Designing a minibinder against a DUF7124 domain-containing protein

The binder covered a largely helical surface on its target, a DUF7124 domain-containing protein from unclassified Halobacteriales. One part of that surface mixed charged, polar and aromatic side chains from neighbouring helices. The other was a C-terminal helix bearing leucines, arginines and a phenylalanine.

Target sequence: MSVVHDSETGEMALAFSLTAVKRLANPAAAFEDARTWSRHVGIVGDDVAAIEAFVDRHGLQQDFEQGDRDRWLALAELAEASSAPRKVHVGAGPERRPFAEQAGWEYLIVDDAAAKAGWELTPPDEPADSRDRRDTGMPADEEGPLERLRRLFGG

Starting binder sequence: SRREREYKERALEMIRRYLRQYAPDVDAEEVIEEIRRLVEERGLTVKDLIDIFEAIVDLVRARQ

Here is the predicted structure of the unmutated complex.
């Protein structure tokens, strides 16, 4: 038995962000479809309680146990432990691509993933869902970690 | 703890690889050493390091 890197013939690990999966018109159908060609399908993100509520509401099978781990570190651990030939993280917008890539995952925005898979999207009627960007949370008024680091970038 | 230290080292490695790939004119090791000093001085958590990673991505993009 040989492992191939062609997604059409191999097993994939497929991890959606919550905001991306909310863009799908029928998340349950998308998960059922994805399982015909993916070894693992699930949701990871910054708000695990919200993910669990979504999974329960839509009757999804969640393959990932993130616990209280950071999203990107959980993805990195899975990438090192999993033998899946391809690991794809699907997000709502382009801003998170570097984080997924450095965690060892290919990155697609949900519009591209849905087009490739034939999944329908909901119309974007919640602009807040496009806010996948997180506040740094660091104080701006003190010499904080960000200010010290800015100097190393020529700032 | 040992697990928390391992997570911090993984976050630092993600930052290092990002800088080498997207900002090769920046001294990645100098950045990593400064972050290590901040971790020791201020007791930064794993979450703080991921927030720093986000800030670094923003800084690199702003230079383009």
């Amino acid at each position: 038995m040989s492992v191939v890197h062609d997604s059409e013939t191999g097993e994939m690990a497929l991890a959606f962000s919550l905001t991306a999966v909310k863009r799908l018109a029928n998340p349950a159908a998308a998960f059922e479809d994805a399982r015909t060609w993916s070894r693992h399908v699930g949701i990871v993100g910054d708000d695990v309680a919200a993910i669990e509520a979504f999974v329960d509401r839509h009757g999804l099978q969640q393959d990932f146990e993130q616990g209280d781990r950071d999203r990107w570190l959980a993805l990195a651990e899975l990438a090192e432990a999993s033998s899946a030939p391809r690991k794809v993280h699907v997000g709502a917008g382009p801003e998170r691509r570097p984080f997924a890539e450095q965690a060892g995952w290919e990155y697609l925005i949900v519009d591209d993933a849905a087009a490739k898979a034939g999944w329908e999207l909901t119309p974007p009627d919640e602009p807040a869902d496009s806010r996948d960007r997180r506040d740094t949370g660091m104080p701006a008024d003190e010499e904080g970690p960000l200010e010290r680091l800015r100097r190393l970038f020529g700032g | 703890s040992r697990r928390e230290r391992e997570y911090k080292e993984r976050a630092l490695e993600m930052i290092r690889r990002y800088l080498r790939q997207y900002a090769p004119d920046v001294d990645a090791e100098e950045v990593i050493e400064e972050i290590r000093r901040l971790v020791e001085e201020r007791g930064l958590t794993v979450k703080d390091l991921i927030d720093i990673f986000e800030a670094i991505v923003d800084l690199v993009r702003a230079r383009q």

Every structure and every effect on binding described here was computed, not measured.

The binder had three helices and 64 residues, so any residue numbered higher here belongs to the target. Helix 1 ran past target Leu73 and Gln102, helix 2 lay along the C-terminal helix, and helix 3 reached from Asp70 past Phe99 to Phe153. Each design was made from the running best, initially the starting binder, and its edits were kept only if the prediction improved.

The first design combined p.Arg17Tyr and p.Tyr22Phe in helix 1 with p.Arg63Asn in helix 3. Arg17 had hydrogen-bonded to the backbone of target Gln102 and Tyr22 to Glu101, while Arg63 grazed Phe153. Predicted affinity decreased sharply. The binder could not be placed reliably on the target, so the loss of those hydrogen bonds was only a possible cause.

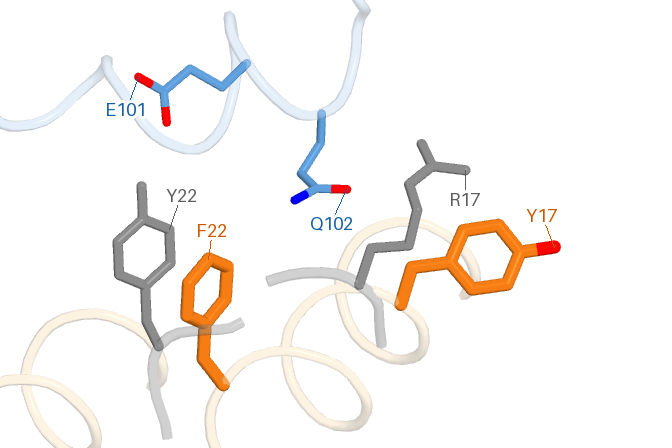
Edits p.Arg17Tyr and p.Tyr22Phe near target Glu101 and Gln102, with old side chains gray, new ones orange and target residues blue. Each close-up shows one of several predicted models, with close polar atoms joined by dashes; only those that persist from model to model count as bonds in the text.

Next came p.Asp48Tyr and p.Ile56Phe in helix 3, where Asp48 had brushed target Met138 and Ile56 rested on Phe153. This design was predicted to bind more weakly. Tyr48 reached Pro139 and Pro145, and Phe56 touched Leu149 and Phe153, but binder Val31 lost Phe153 and Tyr7 lost Leu73. The larger rings may have disturbed the fit elsewhere.

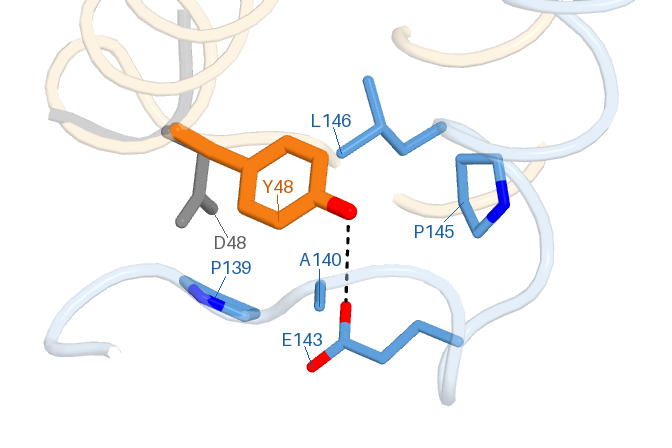
Edit p.Asp48Tyr near target Pro139, Pro145 and Leu146.

The third design carried p.Arg3Asp, p.Arg10Trp and p.Phe53Trp. In helix 1, Arg3 had sat near the like-charged target Arg69, and Arg10 had lain on Leu73 while pairing with Glu80. In helix 3, Phe53 had contacted Phe99 and Gln102. The result was expected to be a far weaker binder. No dependable arrangement emerged, perhaps because a salt bridge was removed or the tryptophans were too bulky.

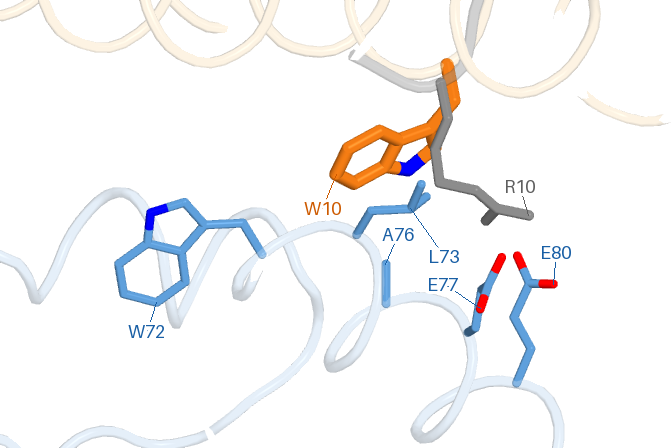
Edit p.Arg10Trp near target Leu73, Glu77 and Glu80.

Edits p.Glu34Arg and p.Arg42His in helix 2 came with p.Arg61Ile in helix 3. Glu34 had formed a salt bridge with target Arg148 and touched Leu149 and Leu152, while Arg42 and Arg61 hydrogen-bonded to the backbones of Glu143 and Glu95, respectively. The combination was predicted to destabilize the complex greatly. The binder shifted, none of the new residues held a contact, and binder Leu19 and Val26 left Phe153. Repulsion between Arg34 and Arg148 plausibly contributed.

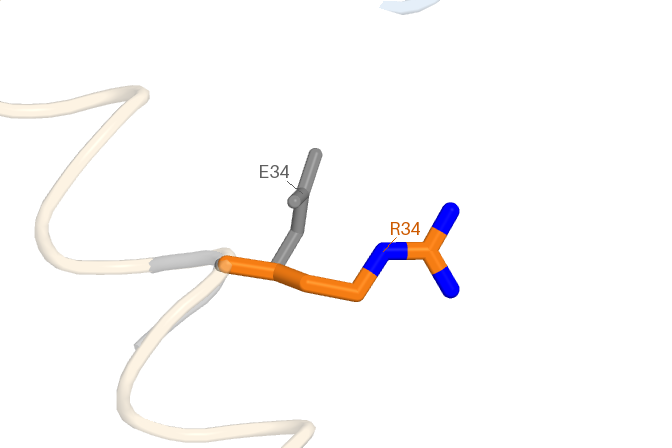
Edit p.Glu34Arg, with the old binder laid onto the new pose and no target residue near enough to draw.

The fifth design joined p.Glu6Arg and p.Tyr18Phe in helix 1 to p.Leu38Met in helix 2. Glu6 had lacked a lasting partner, Tyr18 had lain against target Pro98 and Gln102, and Leu38 against Pro145 and Arg148. Predicted affinity increased, and this became the running best. Arg6 formed a salt bridge with Glu77, Phe18 kept the tyrosine's contacts, and the flexible Met38 also reached Leu149. Elsewhere, binder Arg3 paired with Asp68. Both charge pairing and nonpolar packing may have helped, though no edit was tested alone.

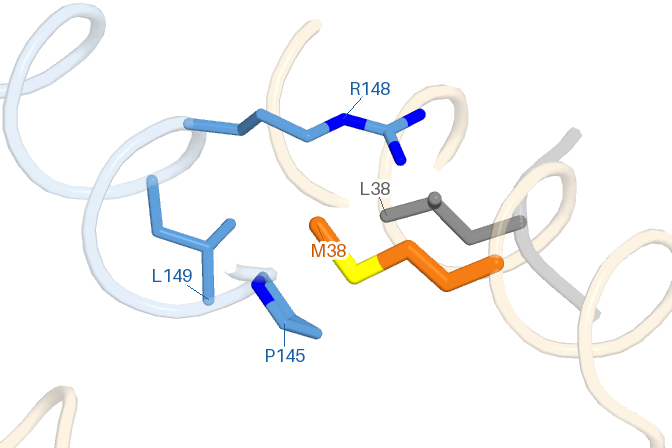
Edit p.Leu38Met near target Pro145, Arg148 and Leu149.

On that background, p.Glu54Met replaced a helix 3 glutamate that had paired with target Arg96 and leaned on Phe99. The design was expected to be a weaker binder. Methionine kept the Phe99 contact but could not form the salt bridge, suggesting that the charge mattered.

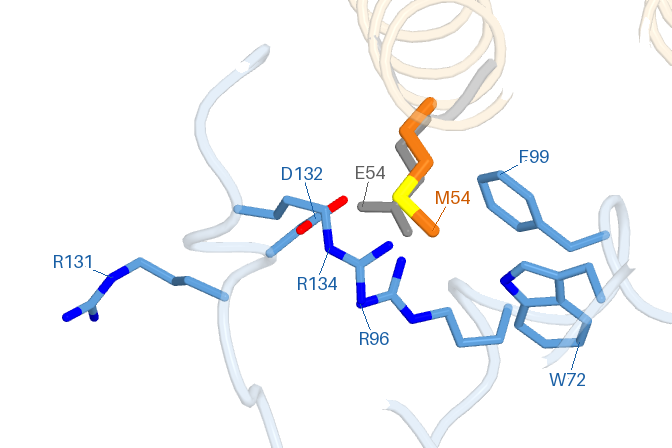
Edit p.Glu54Met near target Trp72, Arg96 and Phe99.

The single edit p.Phe18Ala changed the helix 1 residue lying on target Pro98 and Gln102. Predicted affinity decreased steeply. Ala18 made a backbone hydrogen bond to Gln102 but no longer reached Pro98, and the binder moved. The ring probably helped seat helix 1.

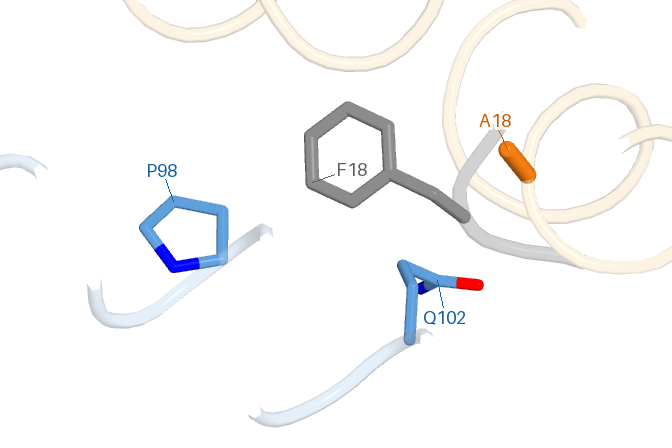
Edit p.Phe18Ala near target Pro98 and Gln102.

Another design paired p.Phe18Thr, at the same site, with p.Ala55Tyr in helix 3, where alanine had only skimmed target Leu146. It was predicted to bind much more weakly. Tyr55 settled against Leu146 and hydrogen-bonded to Arg150, but Thr18 kept only Gln102, and binder Glu54 lost its salt bridge to Arg96. Those losses apparently outweighed the new contacts.

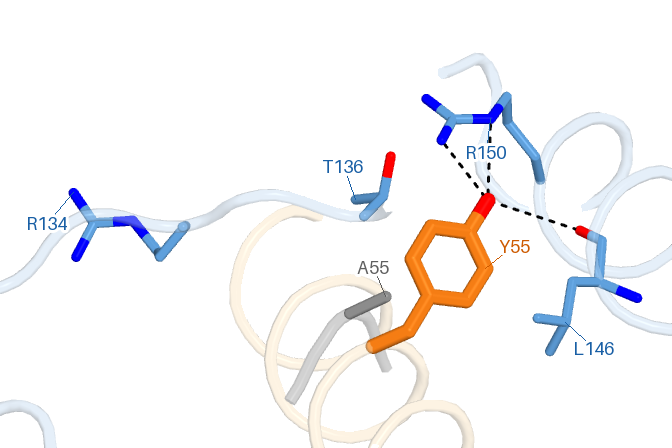
Edit p.Ala55Tyr near target Leu146 and Arg150.

The ninth design combined p.Arg6Glu with p.Leu59Gly. Arg6 had paired with target Glu77, and Leu59 in helix 3 had covered Arg150 and Phe153. These edits were predicted to destabilize the complex. Glu6 found no stable partner and Gly59 scarcely reached Phe153. Either loss could have mattered, as could glycine's tendency to loosen a helix.

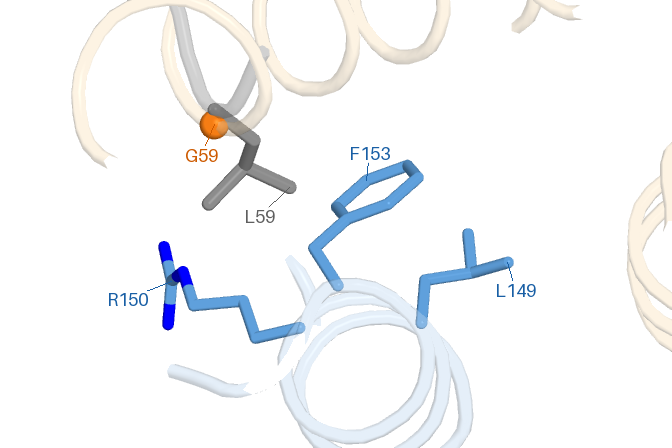
Edit p.Leu59Gly near target Leu149, Arg150 and Phe153.

Then p.Phe18Leu was tried with p.Arg42Asn. Phe18 had contacted target Pro98 and Gln102, while Arg42 lay on Pro145 near the like-charged Arg148. A large decrease in predicted affinity followed. The binder's position was too uncertain to interpret, although the result fitted a preference for a ring at position 18.

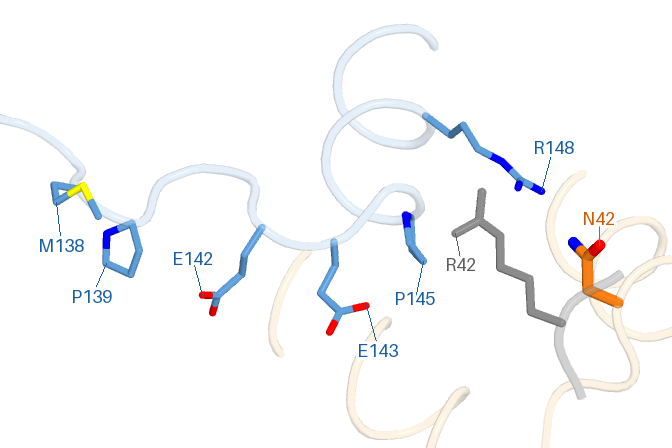
Edit p.Arg42Asn near target Glu142, Pro145 and Arg148.

The adjacent edits p.Arg17Tyr and p.Phe18Lys replaced an arginine that now only brushed target Gln102 and the ring beside Pro98 and Gln102. This was expected to be a much weaker binder. It had no well-defined placement, and a charged lysine was probably a poor substitute for a flat nonpolar face against proline.

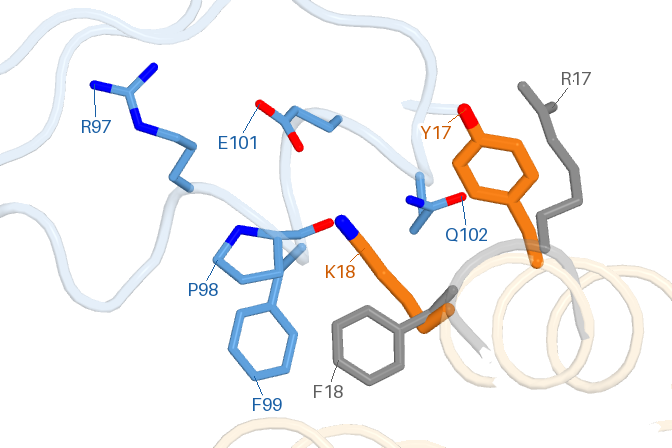
Edits p.Phe18Lys and p.Arg17Tyr, laid onto the earlier design's pose, near target Pro98, Phe99 and Gln102.

In helix 3, p.Ile56Asn alone altered a residue resting on target Phe153. It was predicted to destabilize the complex severely. No reliable contacts could be read, but a polar amide would likely suit that aromatic surface poorly and might also unsettle the binder's own packing.

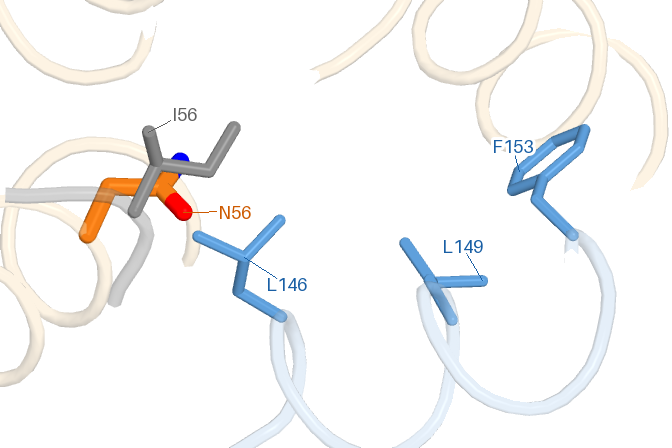
Edit p.Ile56Asn near target Leu146, Leu149 and Phe153.

The thirteenth design carried p.Tyr7Val and p.Glu54Val. Tyr7 in helix 1 had touched target Arg69 and Leu73 and hydrogen-bonded to Glu77, while Glu54 engaged Arg96 and Phe99. It was predicted to bind far more weakly. Val7 hardly reached Leu73, Val54 retained only Phe99, and binder Arg3 and Arg6 lost their salt bridges. Reduced charge pairing was a likely contributor.

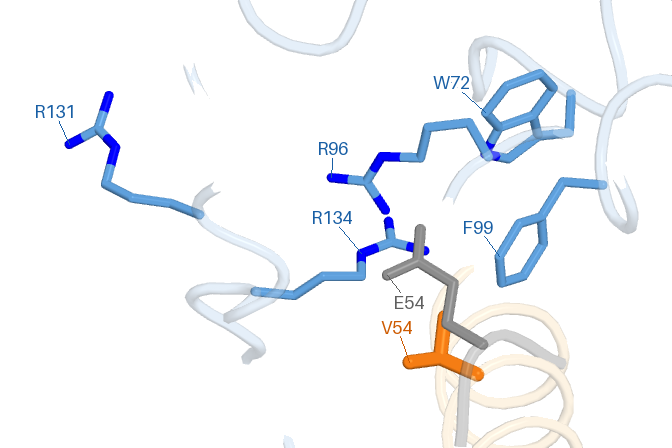
Edit p.Glu54Val near target Trp72, Arg96 and Phe99.

With p.Phe53Gly, the change fell on the helix 3 ring lying against target Phe99 and Gln102. Predicted affinity decreased greatly, and no trustworthy complex was obtained. Glycine presumably left a cavity at the interface and made the helix more flexible.

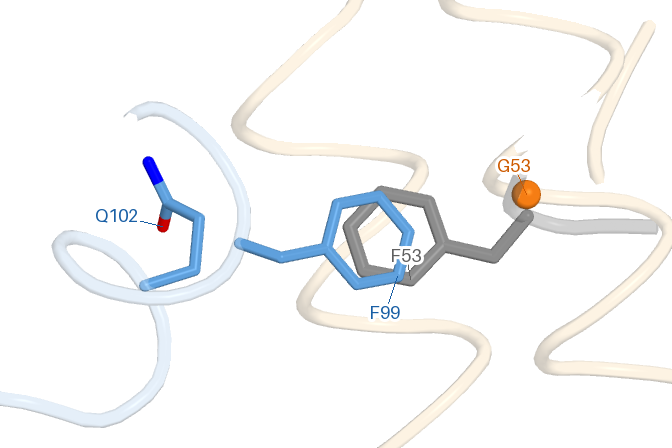
Edit p.Phe53Gly near target Phe99 and Gln102.

One helical turn along, p.Val57Ile changed another residue touching target Phe99. The design was predicted to bind more tightly and became the running best. Ile57 kept Phe99 and extended to Pro98, so its extra carbon probably filled a small gap while preserving the branched, nonpolar shape.

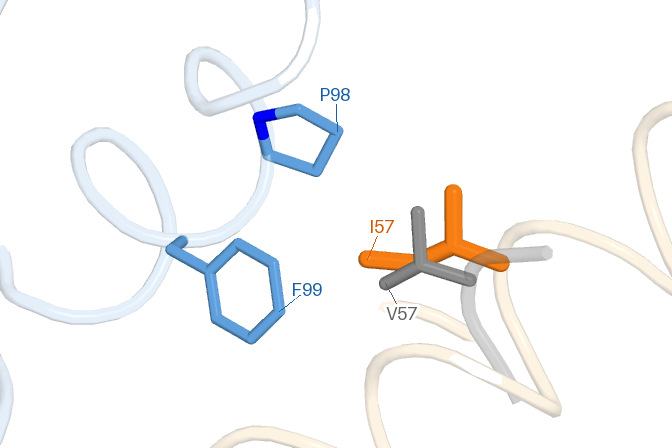
Edit p.Val57Ile near target Pro98 and Phe99.

The next design added p.Ala11Thr in helix 1, p.Val26Ala in the following loop and p.Leu59Tyr in helix 3. Ala11 had grazed target Leu73, Val26 had touched Phe153, and Leu59 both Arg150 and Phe153. It was expected to be a far weaker binder. Thr11 and Ala26 kept similar contacts, while Tyr59 held Phe153 but lost Arg150. These modest differences did not explain so large an effect.

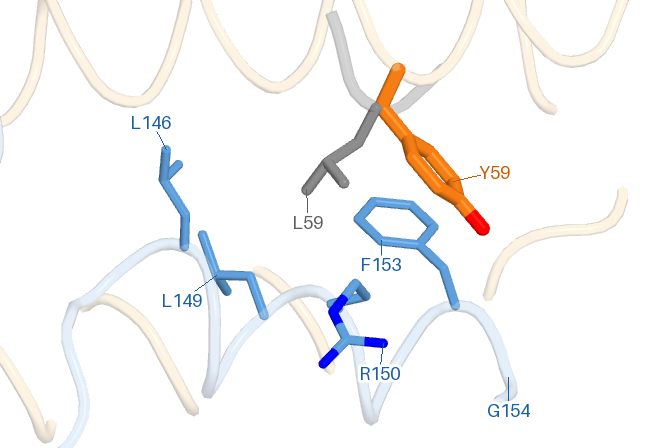
Edit p.Leu59Tyr near target Leu149, Arg150 and Phe153.

Edits p.Tyr7Glu and p.Val46Pro followed. Tyr7 had lain across target Arg69, Leu73 and Glu77, hydrogen-bonding to the charged pair, and Val46, early in helix 3, had brushed Asp70 and Leu73. Together the edits were predicted to stabilize the complex, giving a new running best. The local contacts did not explain this, since Glu7 sat near the like-charged Glu77 and Pro46 merely skimmed Leu73. Farther away, binder Val31 gained Phe153 and Arg63 hydrogen-bonded to its backbone. Proline, often tolerated at the start of a helix, may have adjusted the fit.

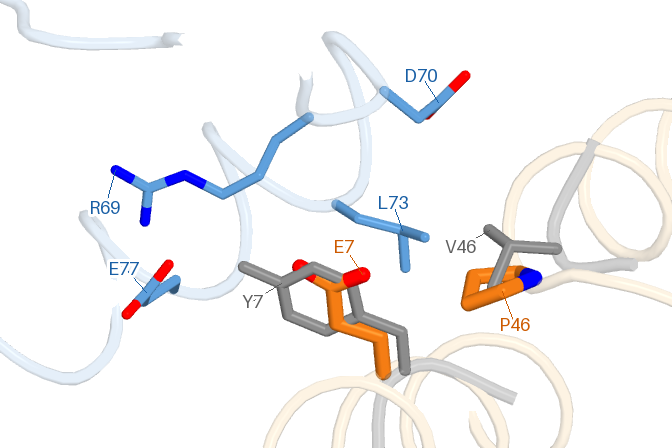
Edits p.Tyr7Glu and p.Val46Pro near target Arg69, Asp70, Leu73 and Glu77.

In helix 1, p.Phe18Leu was then combined with p.Leu19Pro. Phe18 had rested on target Pro98 and Gln102, and Leu19 on Phe153. This design was predicted to bind much more weakly. Leu18 lost Pro98, Pro19 scarcely met Phe153, and binder Arg17 lost its hydrogen bond to Gln102. A proline within the helix probably compounded the loss of the ring.

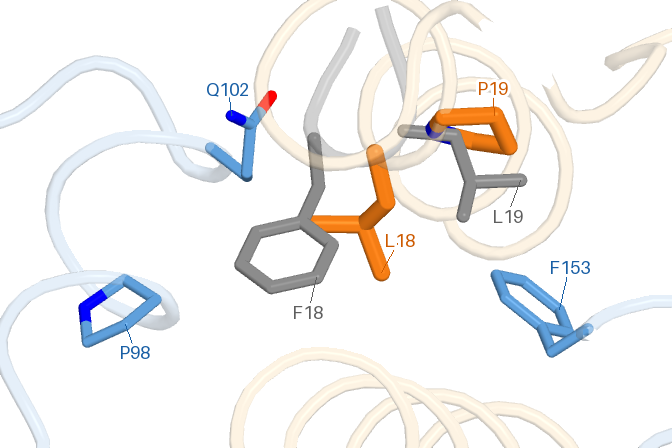
Edits p.Phe18Leu and p.Leu19Pro near target Pro98, Gln102 and Phe153.

The best design overall was the seventeenth, carrying p.Glu6Arg, p.Tyr7Glu, p.Tyr18Phe, p.Leu38Met, p.Val46Pro and p.Val57Ile. Its interface was modelled with confidence, and it was predicted to bind far more tightly than the starting binder.

Final binder sequence: SRRERREKERALEMIRRFLRQYAPDVDAEEVIEEIRRMVEERGLTPKDLIDIFEAIIDLVRARQ

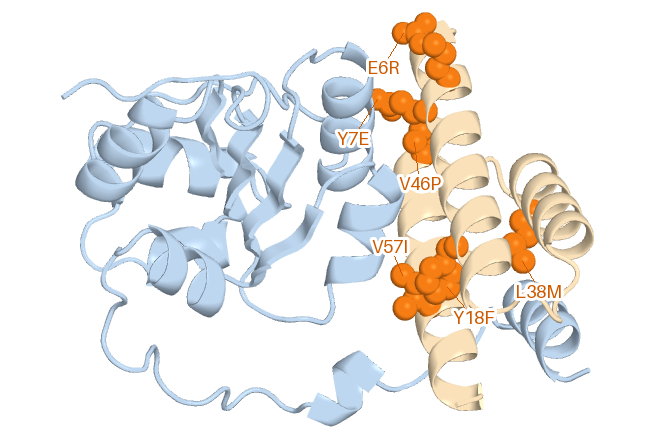
The whole final complex, with the target pale blue, the binder pale orange and side chains that differ from the start as orange spheres.

Against this target, the predictions favored close packing on two patches. At target Pro98, Phe99 and Gln102, they favored an aromatic ring at binder position 18, phenylalanine at 53 and isoleucine at 57, each supported by a single-edit design. On the C-terminal helix, they favored medium-sized nonpolar side chains, with binder Leu19, Val26, Ile56 and Leu59 around Phe153, and Met38 against Pro145 and Leu149. Of these, only position 56 was tested alone.

Around those patches, the predictions mostly favored complementary charges. The clearest case was binder Glu54 with target Arg96, with less direct support for Glu34 with Arg148 and Arg10 with Glu80. The things to avoid were small or polar replacements in the nonpolar patches, loss of those salt bridges, and probably glycine or proline well inside a helix. Larger aromatics were no shortcut, since designs that gained local contacts through them still lost predicted affinity.